Antibody Fv variants against an Ideonella DUF190 domain-containing protein

Target, the DUF190 domain-containing protein from Ideonella: MQGFQITIFTGEGRRHGHQTMGAWLLETVRQLGIRGATLSTGVEGIGRDGRLHSAHFFELADQPVTLTLVVTEAQWALLAQALTQAQADLFYVKVPAEFGVLGAPNPPA

Starting Fv, heavy and light variable domains: VH: QITLKESGPTLVKPTQTLTLTCTFSGFSLSTLGMAVSWIRQPPGKALEWLASIIGETLKVYNPSLKSRLTVTKDTSKNQVVLTMTNMDPVDTATYYCARVYSLKFDYWGQGTLVTVSS VL: DIQMTQSPSSLSTSVGDRVTITCRASQDIDYYLAWYQQKPGKAPKLLIYDADTLQSGVASRFSGSGSGTDFTFTISSLQPEDVATYFCQQGDSFPFTFGQGTKLEIK

Predicted starting complex, target first:
């Protein structure tokens, strides 16, 4: 099937209201009915601010957090609108993708 | 209680502009994943999606009709308005507004039959 | 645009019979398919979404299956109130498209 691979970048220190941004993102994706999202934490990285973000034993600061998912065109419209309306101000990458499930049956006979 | 109701003229002459209003209650377009759509059904034929307004700002139109369609909202009145220009007898149909949640049409208005004839 | 083709276009059968209606998409839509019931003079009613998930408040005799391009809607035991037109809708991409419908009648 045709659609997009989406990667949204944030950090452990980012919040949206009462939630961490990562938790809020997962809940938002779930509320939109989008399946198959993965939240990942990086050990370290260089942020868009040009600073090194790292997990240290004594400094559990703003570790990199990414959300990765695949979406159809219609699902992307919903997600992008939801994030924009919420003023989440998130950096993202959208890549055209063909995706599916290998070995999945055709509709049962 | 979630409700939608279509209102507007039931008879339109060819070339005129149709304006239909969907008045809804029991939900808000501010809710994530919420949309209101216009769908029509010519007598005895398949449903045809016309346009959606998704959330606060996103408008999506059926490409085959895009040059003739405008959808707007009035958030203070819980209304979505469809405008369709240059009406023709083939546009005779029942026009529905419906709520879209997670890309499915889960609540529909009763529909309004619009007849286009001289 | 994704074409949605239903079979059969009409069906006449008896109360208590099992009813099967199929829907084919012109391209892979994964599970983004919904089924609707439309009684004469009434608005459509959502029965099944995501190919196989029963909408809240819908009788358990209705079911759906399939993924990809081929989908099936089933009424396990037809009831008199099930006289209607049934149709599918893809929610994968714009424009959203509907099947032409299957008119179900009781003999």
């Amino acid at each position: 099937m045709q659609g997009f691979q989406i990667t949204i970048f944030t950090g452990e220190g980012r919040r949206h209201g009462h939630q961490t941004m990562g938790a809020w993102l997962l809940e938002t994706v779930r509320q939109l009915g989008i399946r198959g999202a993965t939240l990942s934490t990086g050990v370290e990285g260089i942020g868009r601010d040009g600073r090194l973000h790292s997990a240290h034993f004594f400094e559990l600061a703003d570790q990199p957090v990414t959300l990765t998912l695949v979406v159809t065109e219609a699902q992307w419209a919903l997600l992008a609108q939801a994030l924009t309306q919420a003023q989440a101000d998130l950096f993202y990458v959208k890549v055209p993708a063909e995706f599916g499930v290998l070995g999945a049956p055709n509709p049962p006979a | 209680q979630i409700t939608l109701k279509e209102s507007g003229p039931t008879l339109v002459k060819p070339t005129q502009t149709l304006t239909l209003t969907c008045t809804f209650s029991g939900f808000s377009l501010s809710t994530l994943g919420m949309a209101v759509s216009w769908i029509r059904q010519p007598p005895g034929k398949a449903l045809e999606w016309l346009a959606s307004i998704i959330g606060e700002t996103l408008k999506v139109y059926n490409p085959s009709l895009k040059s003739r369609l405008t959808v707007t909202k009035d958030t203070s009145k819980n209304q979505v308005v469809l405008t369709m220009t240059n009406m023709d007898p083939v546009d005779t149909a029942t026009y529905y507004c419906a709520r879209v949640y997670s890309l499915k049409f889960d609540y529909w208005g009763q529909g309004t039959l619009v007849t286009v004839s001289s | 645009d994704i074409q949605m083709t239903q079979s059969p276009s009409s069906l006449s059968t008896s109360v208590g019979d099992r009813v099967t209606i199929t829907c084919r998409a012109s391209q892979d839509i994964d599970y983004y398919l919904a089924w609707y019931q439309q009684k004469p003079g009434k608005a459509p009613k959502l029965l099944i979404y995501d190919a196989d998930t029963l909408q809240s408040g819908v009788a358990s005799r209705f079911s759906g299956s399939g993924s990809g391009t081929d989908f099936t809607f089933t009424i396990s035991s037809l009831q008199p109130e099930d006289v209607a037109t049934y149709f599918c809708q893809q929610g994968d991409s714009f424009p959203f498209t509907f099947g032409q419908g299957t008119k179900l009648e009781i003999k």

The site consists mainly of two helical stretches of the target, one bearing T28, Q31 and L32 and the other running from E73 to Q85. Target loop residues, including M1, Q2, R35 and T72, make up the rest. Antibody residues are marked heavy or light, and numbering is sequential along each chain, without a standard antibody scheme.

All structures and binding outcomes here come from computation, with no experimental measurement behind them. Each variant is built on and compared with the parent sequence, meaning the best design up to that point.

Variant 1. With light D92S in CDR-L3, predicted binding improves greatly. The starting Fv has no reliable placement on the target, so there are no earlier contacts to compare. Light S92 rests against target T72 and makes a backbone hydrogen bond to it, while its main chain also bonds to the main chain of target E73 and A74. A plausible reading is that a small, neutral residue lets the loop approach the start of this helix, where aspartate would bring a negative charge close to target E73. The mutation is carried forward.

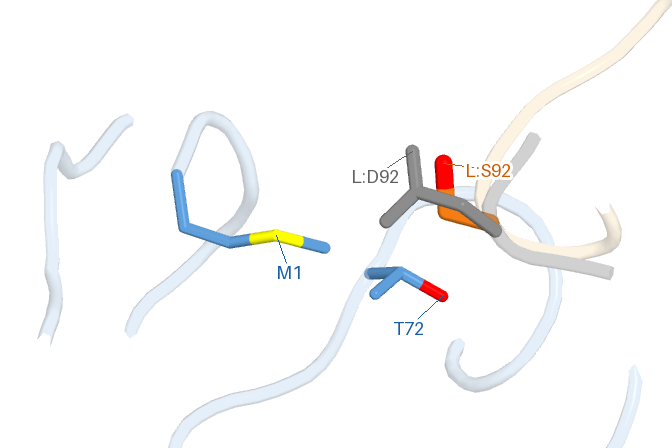
Light D92S beside target M1 and T72, with the old side chain in gray, the new one in orange and target residues in blue. Here and below, any dashes link polar atoms that lie close in one sampled model; the discussion ignores those that don't recur across predictions.

Variant 2. If heavy L32V, heavy S102Y and light F96P are tested together, they are expected to come out far behind the parent sequence. In the parent, heavy L32 (CDR-H1) lies against target A82, heavy S102 (CDR-H3) hydrogen-bonds to the backbone of target L32, and light F96 (CDR-L3) meets target A74. The variant cannot be placed with confidence. Valine shortens one side chain, tyrosine adds bulk and proline restricts a loop, but their effects cannot be separated. None is kept.

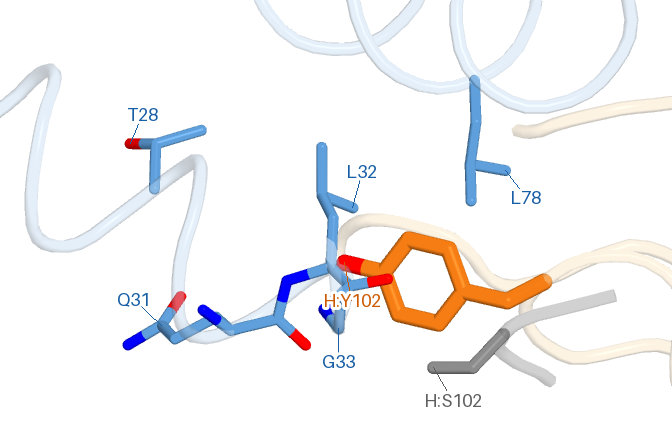
Heavy S102Y, overlaid on the parent pose, with target T28, Q31, L32, G33 and L78.

Variant 3. The light S92Y mutation compromises predicted affinity for the target. Tyrosine retains the contacts with target T72, reaches target M1 and hydrogen-bonds to the backbone of target Q2, while heavy Y101 gains a bond to the backbone of target Q31. However, the main-chain bonds to target E73 and A74 disappear, light F94 loses its hold on target E73, and light F96 leaves target A74. The large ring probably displaces CDR-L3 from the helix, at a cost the new contacts do not repay. Serine stays.

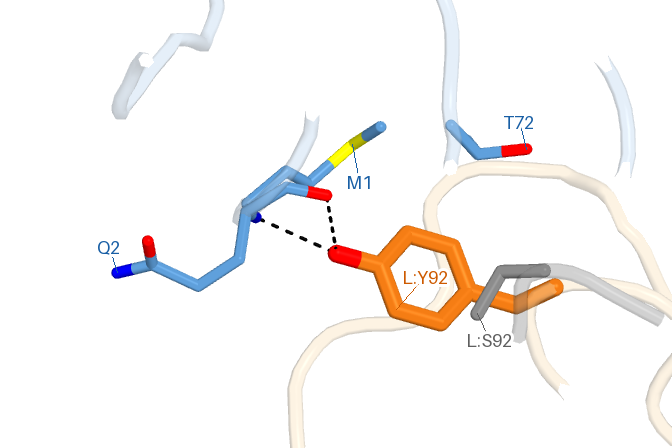
Light S92Y with target M1, Q2 and T72.

Variant 4. For heavy L29R, the predicted call is sharply reduced binding. Heavy L29, in CDR-H1, only grazes target Q85, yet the arginine variant has no dependable bound model. So marginal a contact does not explain the result. A hydrophobic residue at this position commonly points inward and anchors the loop, so a charge here may disturb the shape of CDR-H1. The parent sequence is unchanged.

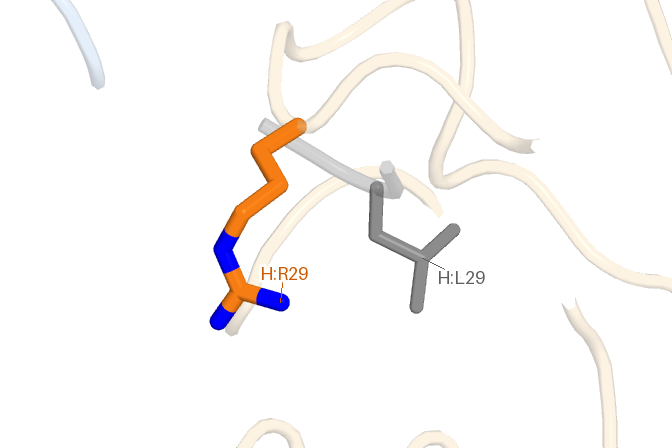
Heavy L29R, overlaid on the parent pose, with no target residue near enough to draw.

Variant 5. Carrying light F96L, the Fv forms a modelled interaction that is weaker than that of the parent sequence. The phenylalanine ring sits against target A74, whereas leucine makes no lasting contact, and light F94 also stops leaning on target E73. New contacts elsewhere do not compensate: heavy L32 with target Q85, heavy Y101 with the backbone of target Q31, and light D50 with target R35. Alanine projects very little from a helix, so reaching it may take the larger ring. Phenylalanine is retained.

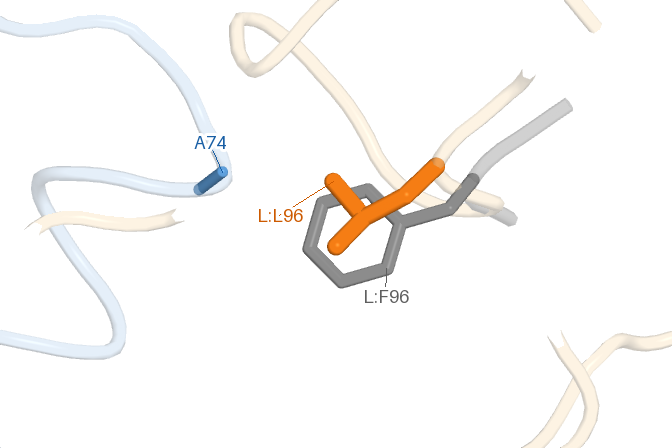
Light F96L with target A74.

Variant 6. With light Y32D in CDR-L1, the complex is predicted to stay about as strong as before. Tyrosine covers target M1, T72 and Q75 and hydrogen-bonds to the last, while aspartate only brushes them. The bond from heavy S102 to the backbone of target L32 also goes, as does the packing of light S92 against target T72. The contacts do not explain why these losses cost so little, which suggests that a well-connected residue can still be replaceable. The mutation is not adopted.

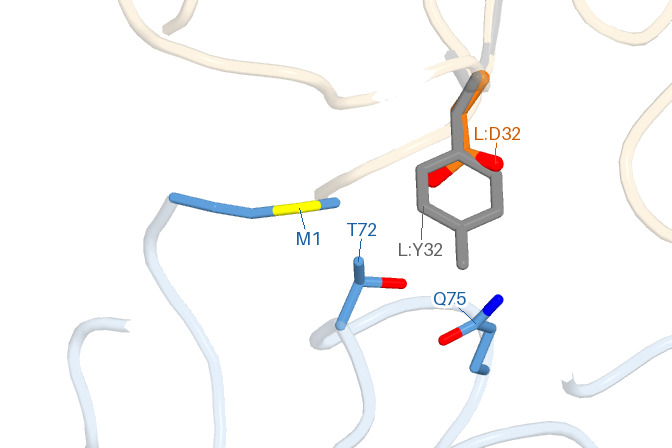
Light Y32D with target M1, T72 and Q75.

Variant 7. In the case of heavy S102K, computed binding improves. Serine bonds to the backbone of target L32; lysine bonds instead to the backbone of target Q31 and lies along both residues. Heavy L32 also gains contact with target T28, Q31 and L32. The long hydrocarbon stem of lysine probably helps by covering helix surface that serine cannot reach. This variant becomes the parent sequence.

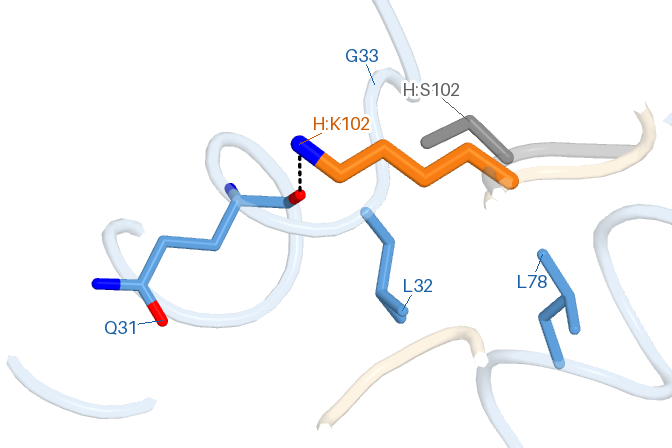
Heavy S102K with target Q31, L32, G33 and L78.

Variant 8. Light D30P, in CDR-L1, is expected to come out behind the parent sequence. Aspartate and proline both rest against target M1, so the contacts offer no explanation. Proline removes a charge and a backbone NH and limits the shapes open to the loop, any of which might matter. Aspartate stays.

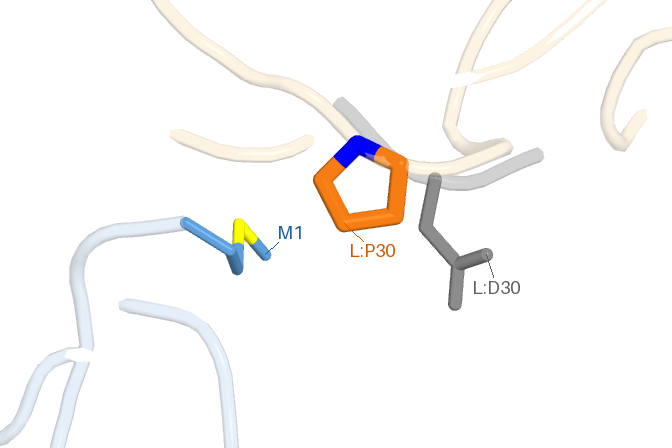
Light D30P with target M1.

Variant 9. Together, the heavy T57D, heavy L58W and light G91V mutations boost predicted affinity. In CDR-H2, heavy L58 touches target A77 and Q81, and the tryptophan replacing it covers target A80 and Q81. Heavy I54 picks up target A77, while heavy L103 lets go of target Q75. Heavy position 57 has no persistent contact before or after, and light position 91 (CDR-L3) only skims target A74 in both forms. A broad indole ring against the helix is a plausible source of the gain, but no variant isolates it. All three mutations are carried forward.

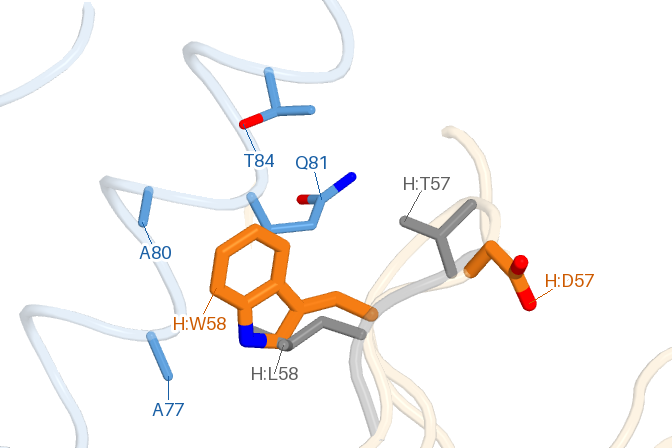
Heavy L58W and heavy T57D with target A77, A80, Q81 and T84.

Variant 10. For heavy I54D, the prediction is a large loss of binding. This CDR-H2 isoleucine nestles against target A77, L78 and Q81, and with aspartate the Fv has no trustworthy bound position. The likely cause is the cost of stripping water from a carboxylate and setting it against a largely nonpolar patch. Isoleucine is retained.

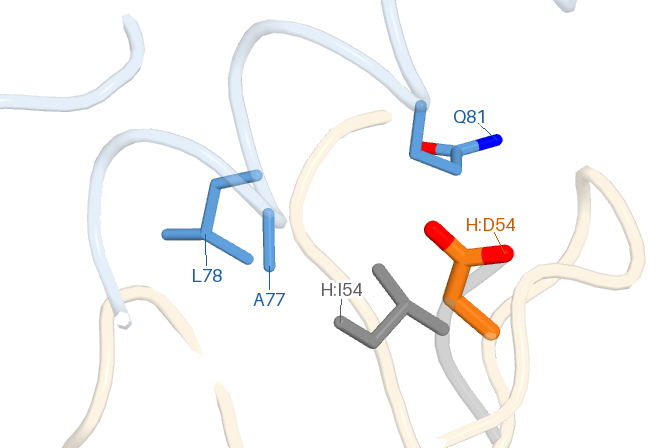
Heavy I54D, overlaid on the parent pose, with target A77, L78 and Q81.

Variant 11. Carrying light S93N, the Fv forms a computed interaction that roughly matches that of the parent sequence. Serine and asparagine both lie against target E73, and no other contact changes. This CDR-L3 position seems to accept either small polar side chain. The parent sequence keeps serine.

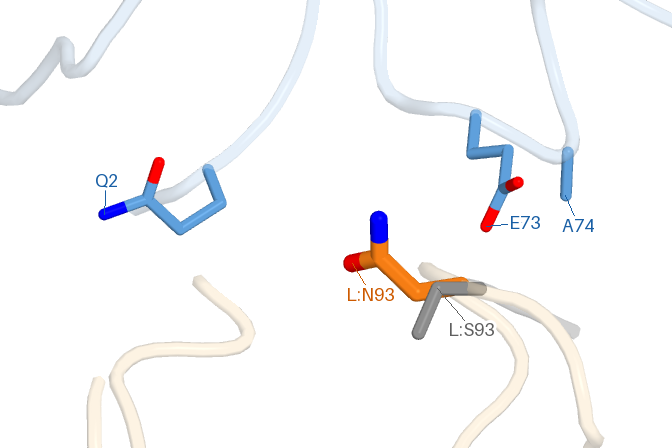
Light S93N with target Q2, E73 and A74.

Variant 12. After heavy K102L, the modelled complex holds about as well as before. The hydrogen bond from lysine to the backbone of target Q31 gives way to nonpolar contact between leucine and target L32. Taken with variant 7, this suggests that aliphatic reach toward the helix matters more here than positive charge. Lysine stays.

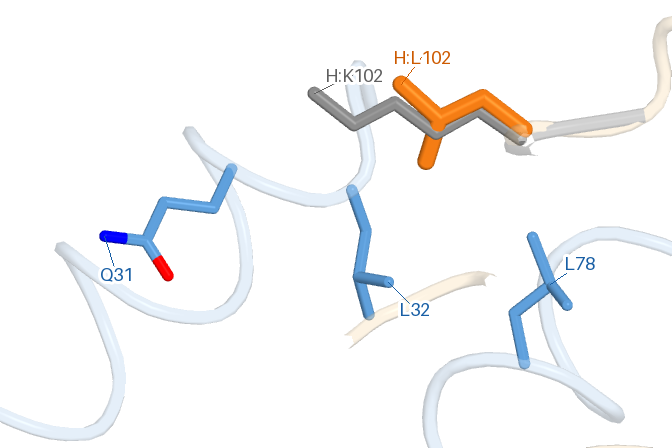
Heavy K102L with target Q31, L32 and L78.

Variant 13. As for heavy L32F, predicted binding is essentially unaffected. Leucine contacts target T28, Q31, L32 and A82. Phenylalanine keeps target T28 and A82 but trades the others for target W24 and Q85, and heavy S30 adds a backbone hydrogen bond to target Q85. Both hydrophobic side chains bridge the two helical stretches, which may be why the exchange is even. Leucine is retained.

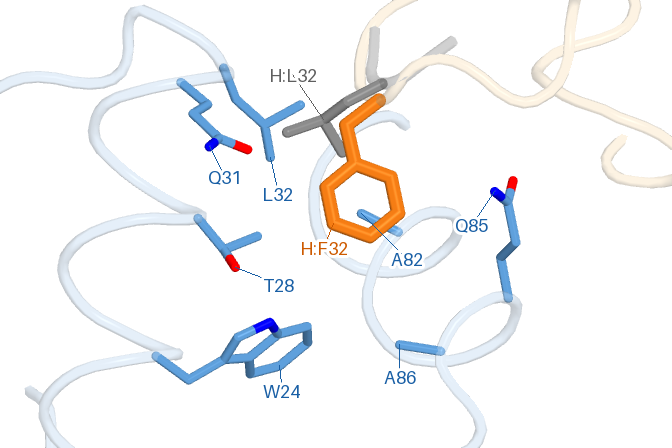
Heavy L32F with target W24, T28, Q31, L32, A82, Q85 and A86.

Variant 14. If heavy G55S, heavy E56S and light F94L are combined, the variant is predicted to fall far behind the parent sequence. In CDR-H2, heavy S55 hydrogen-bonds to target Q81, where glycine only grazes target Q81 and Q85, but heavy S56 loses the contact that glutamate makes with target Q85. In CDR-L3, light L94 holds on to target E73 but lacks the ring's contacts with target A74 and A77. Light S92 also loses its main-chain bond to target E73, while light D28 gains a bond to the backbone of target M1. Losses at both ends of the helical stretch may add up, though no single mutation can be blamed. All three are dropped.

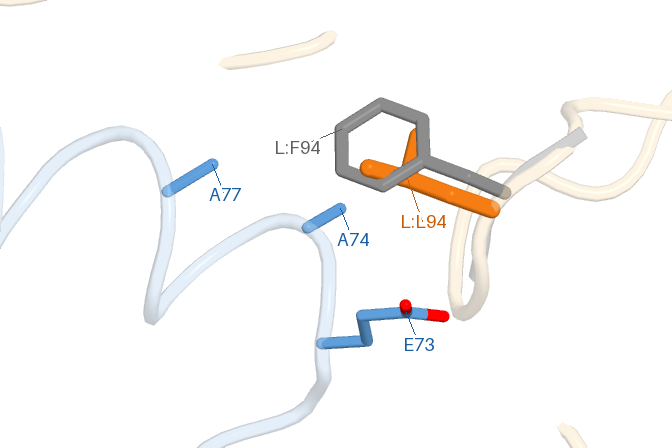
Light F94L with target E73, A74 and A77.

Variant 15. The light F94V mutation lowers computed affinity for the target. Valine preserves both the backbone hydrogen bond and the packing with target E73 but, like leucine in variant 14, misses target A74 and A77. Since this mutation stands alone, it supports the inference that the aromatic ring contributes by covering those alanines. Phenylalanine stays.

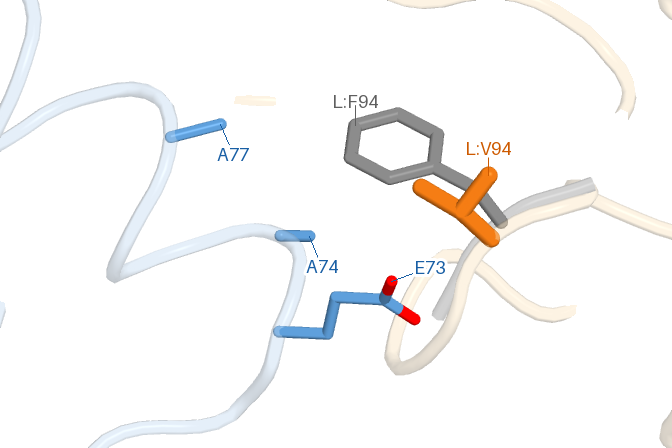
Light F94V with target E73, A74 and A77.

The best design overall is variant 9, which carries heavy T57D, L58W and S102K with light G91V and D92S. It has a confidently modelled interface and is predicted to bind far better than the starting Fv.

Its sequence: VH: QITLKESGPTLVKPTQTLTLTCTFSGFSLSTLGMAVSWIRQPPGKALEWLASIIGEDWKVYNPSLKSRLTVTKDTSKNQVVLTMTNMDPVDTATYYCARVYKLKFDYWGQGTLVTVSS VL: DIQMTQSPSSLSTSVGDRVTITCRASQDIDYYLAWYQQKPGKAPKLLIYDADTLQSGVASRFSGSGSGTDFTFTISSLQPEDVATYFCQQVSSFPFTFGQGTKLEIK

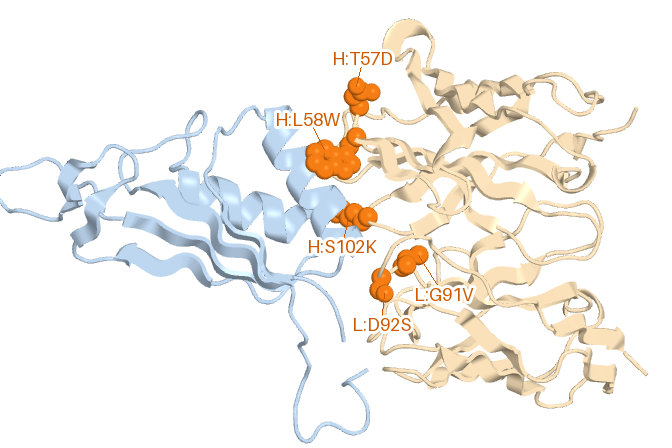
The whole final complex, with the target in pale blue, the Fv in pale orange and the side chains that differ from the start as orange spheres.

Against this target, the predictions favor a binder that lays CDR-L3 backbone against target T72, E73 and A74 and covers the adjoining alanine-rich helix with hydrophobic side chains. That means a small, neutral serine at light 92, aromatic rings at light 94 and 96, and a nonpolar residue at heavy 54. Tryptophan at heavy 58 fits this pattern, although its support comes only from a combined variant. Toward target T28, Q31 and L32, the predictions favor leucine or phenylalanine at heavy 32 and the reach of lysine or leucine at heavy 102. Light 32 and 93 tolerate the replacements tried. The changes to avoid, by the same predictions, are aspartate at heavy 54 or light 92, tyrosine at light 92, arginine at heavy 29, proline at light 30, and smaller aliphatic residues in place of the CDR-L3 phenylalanines.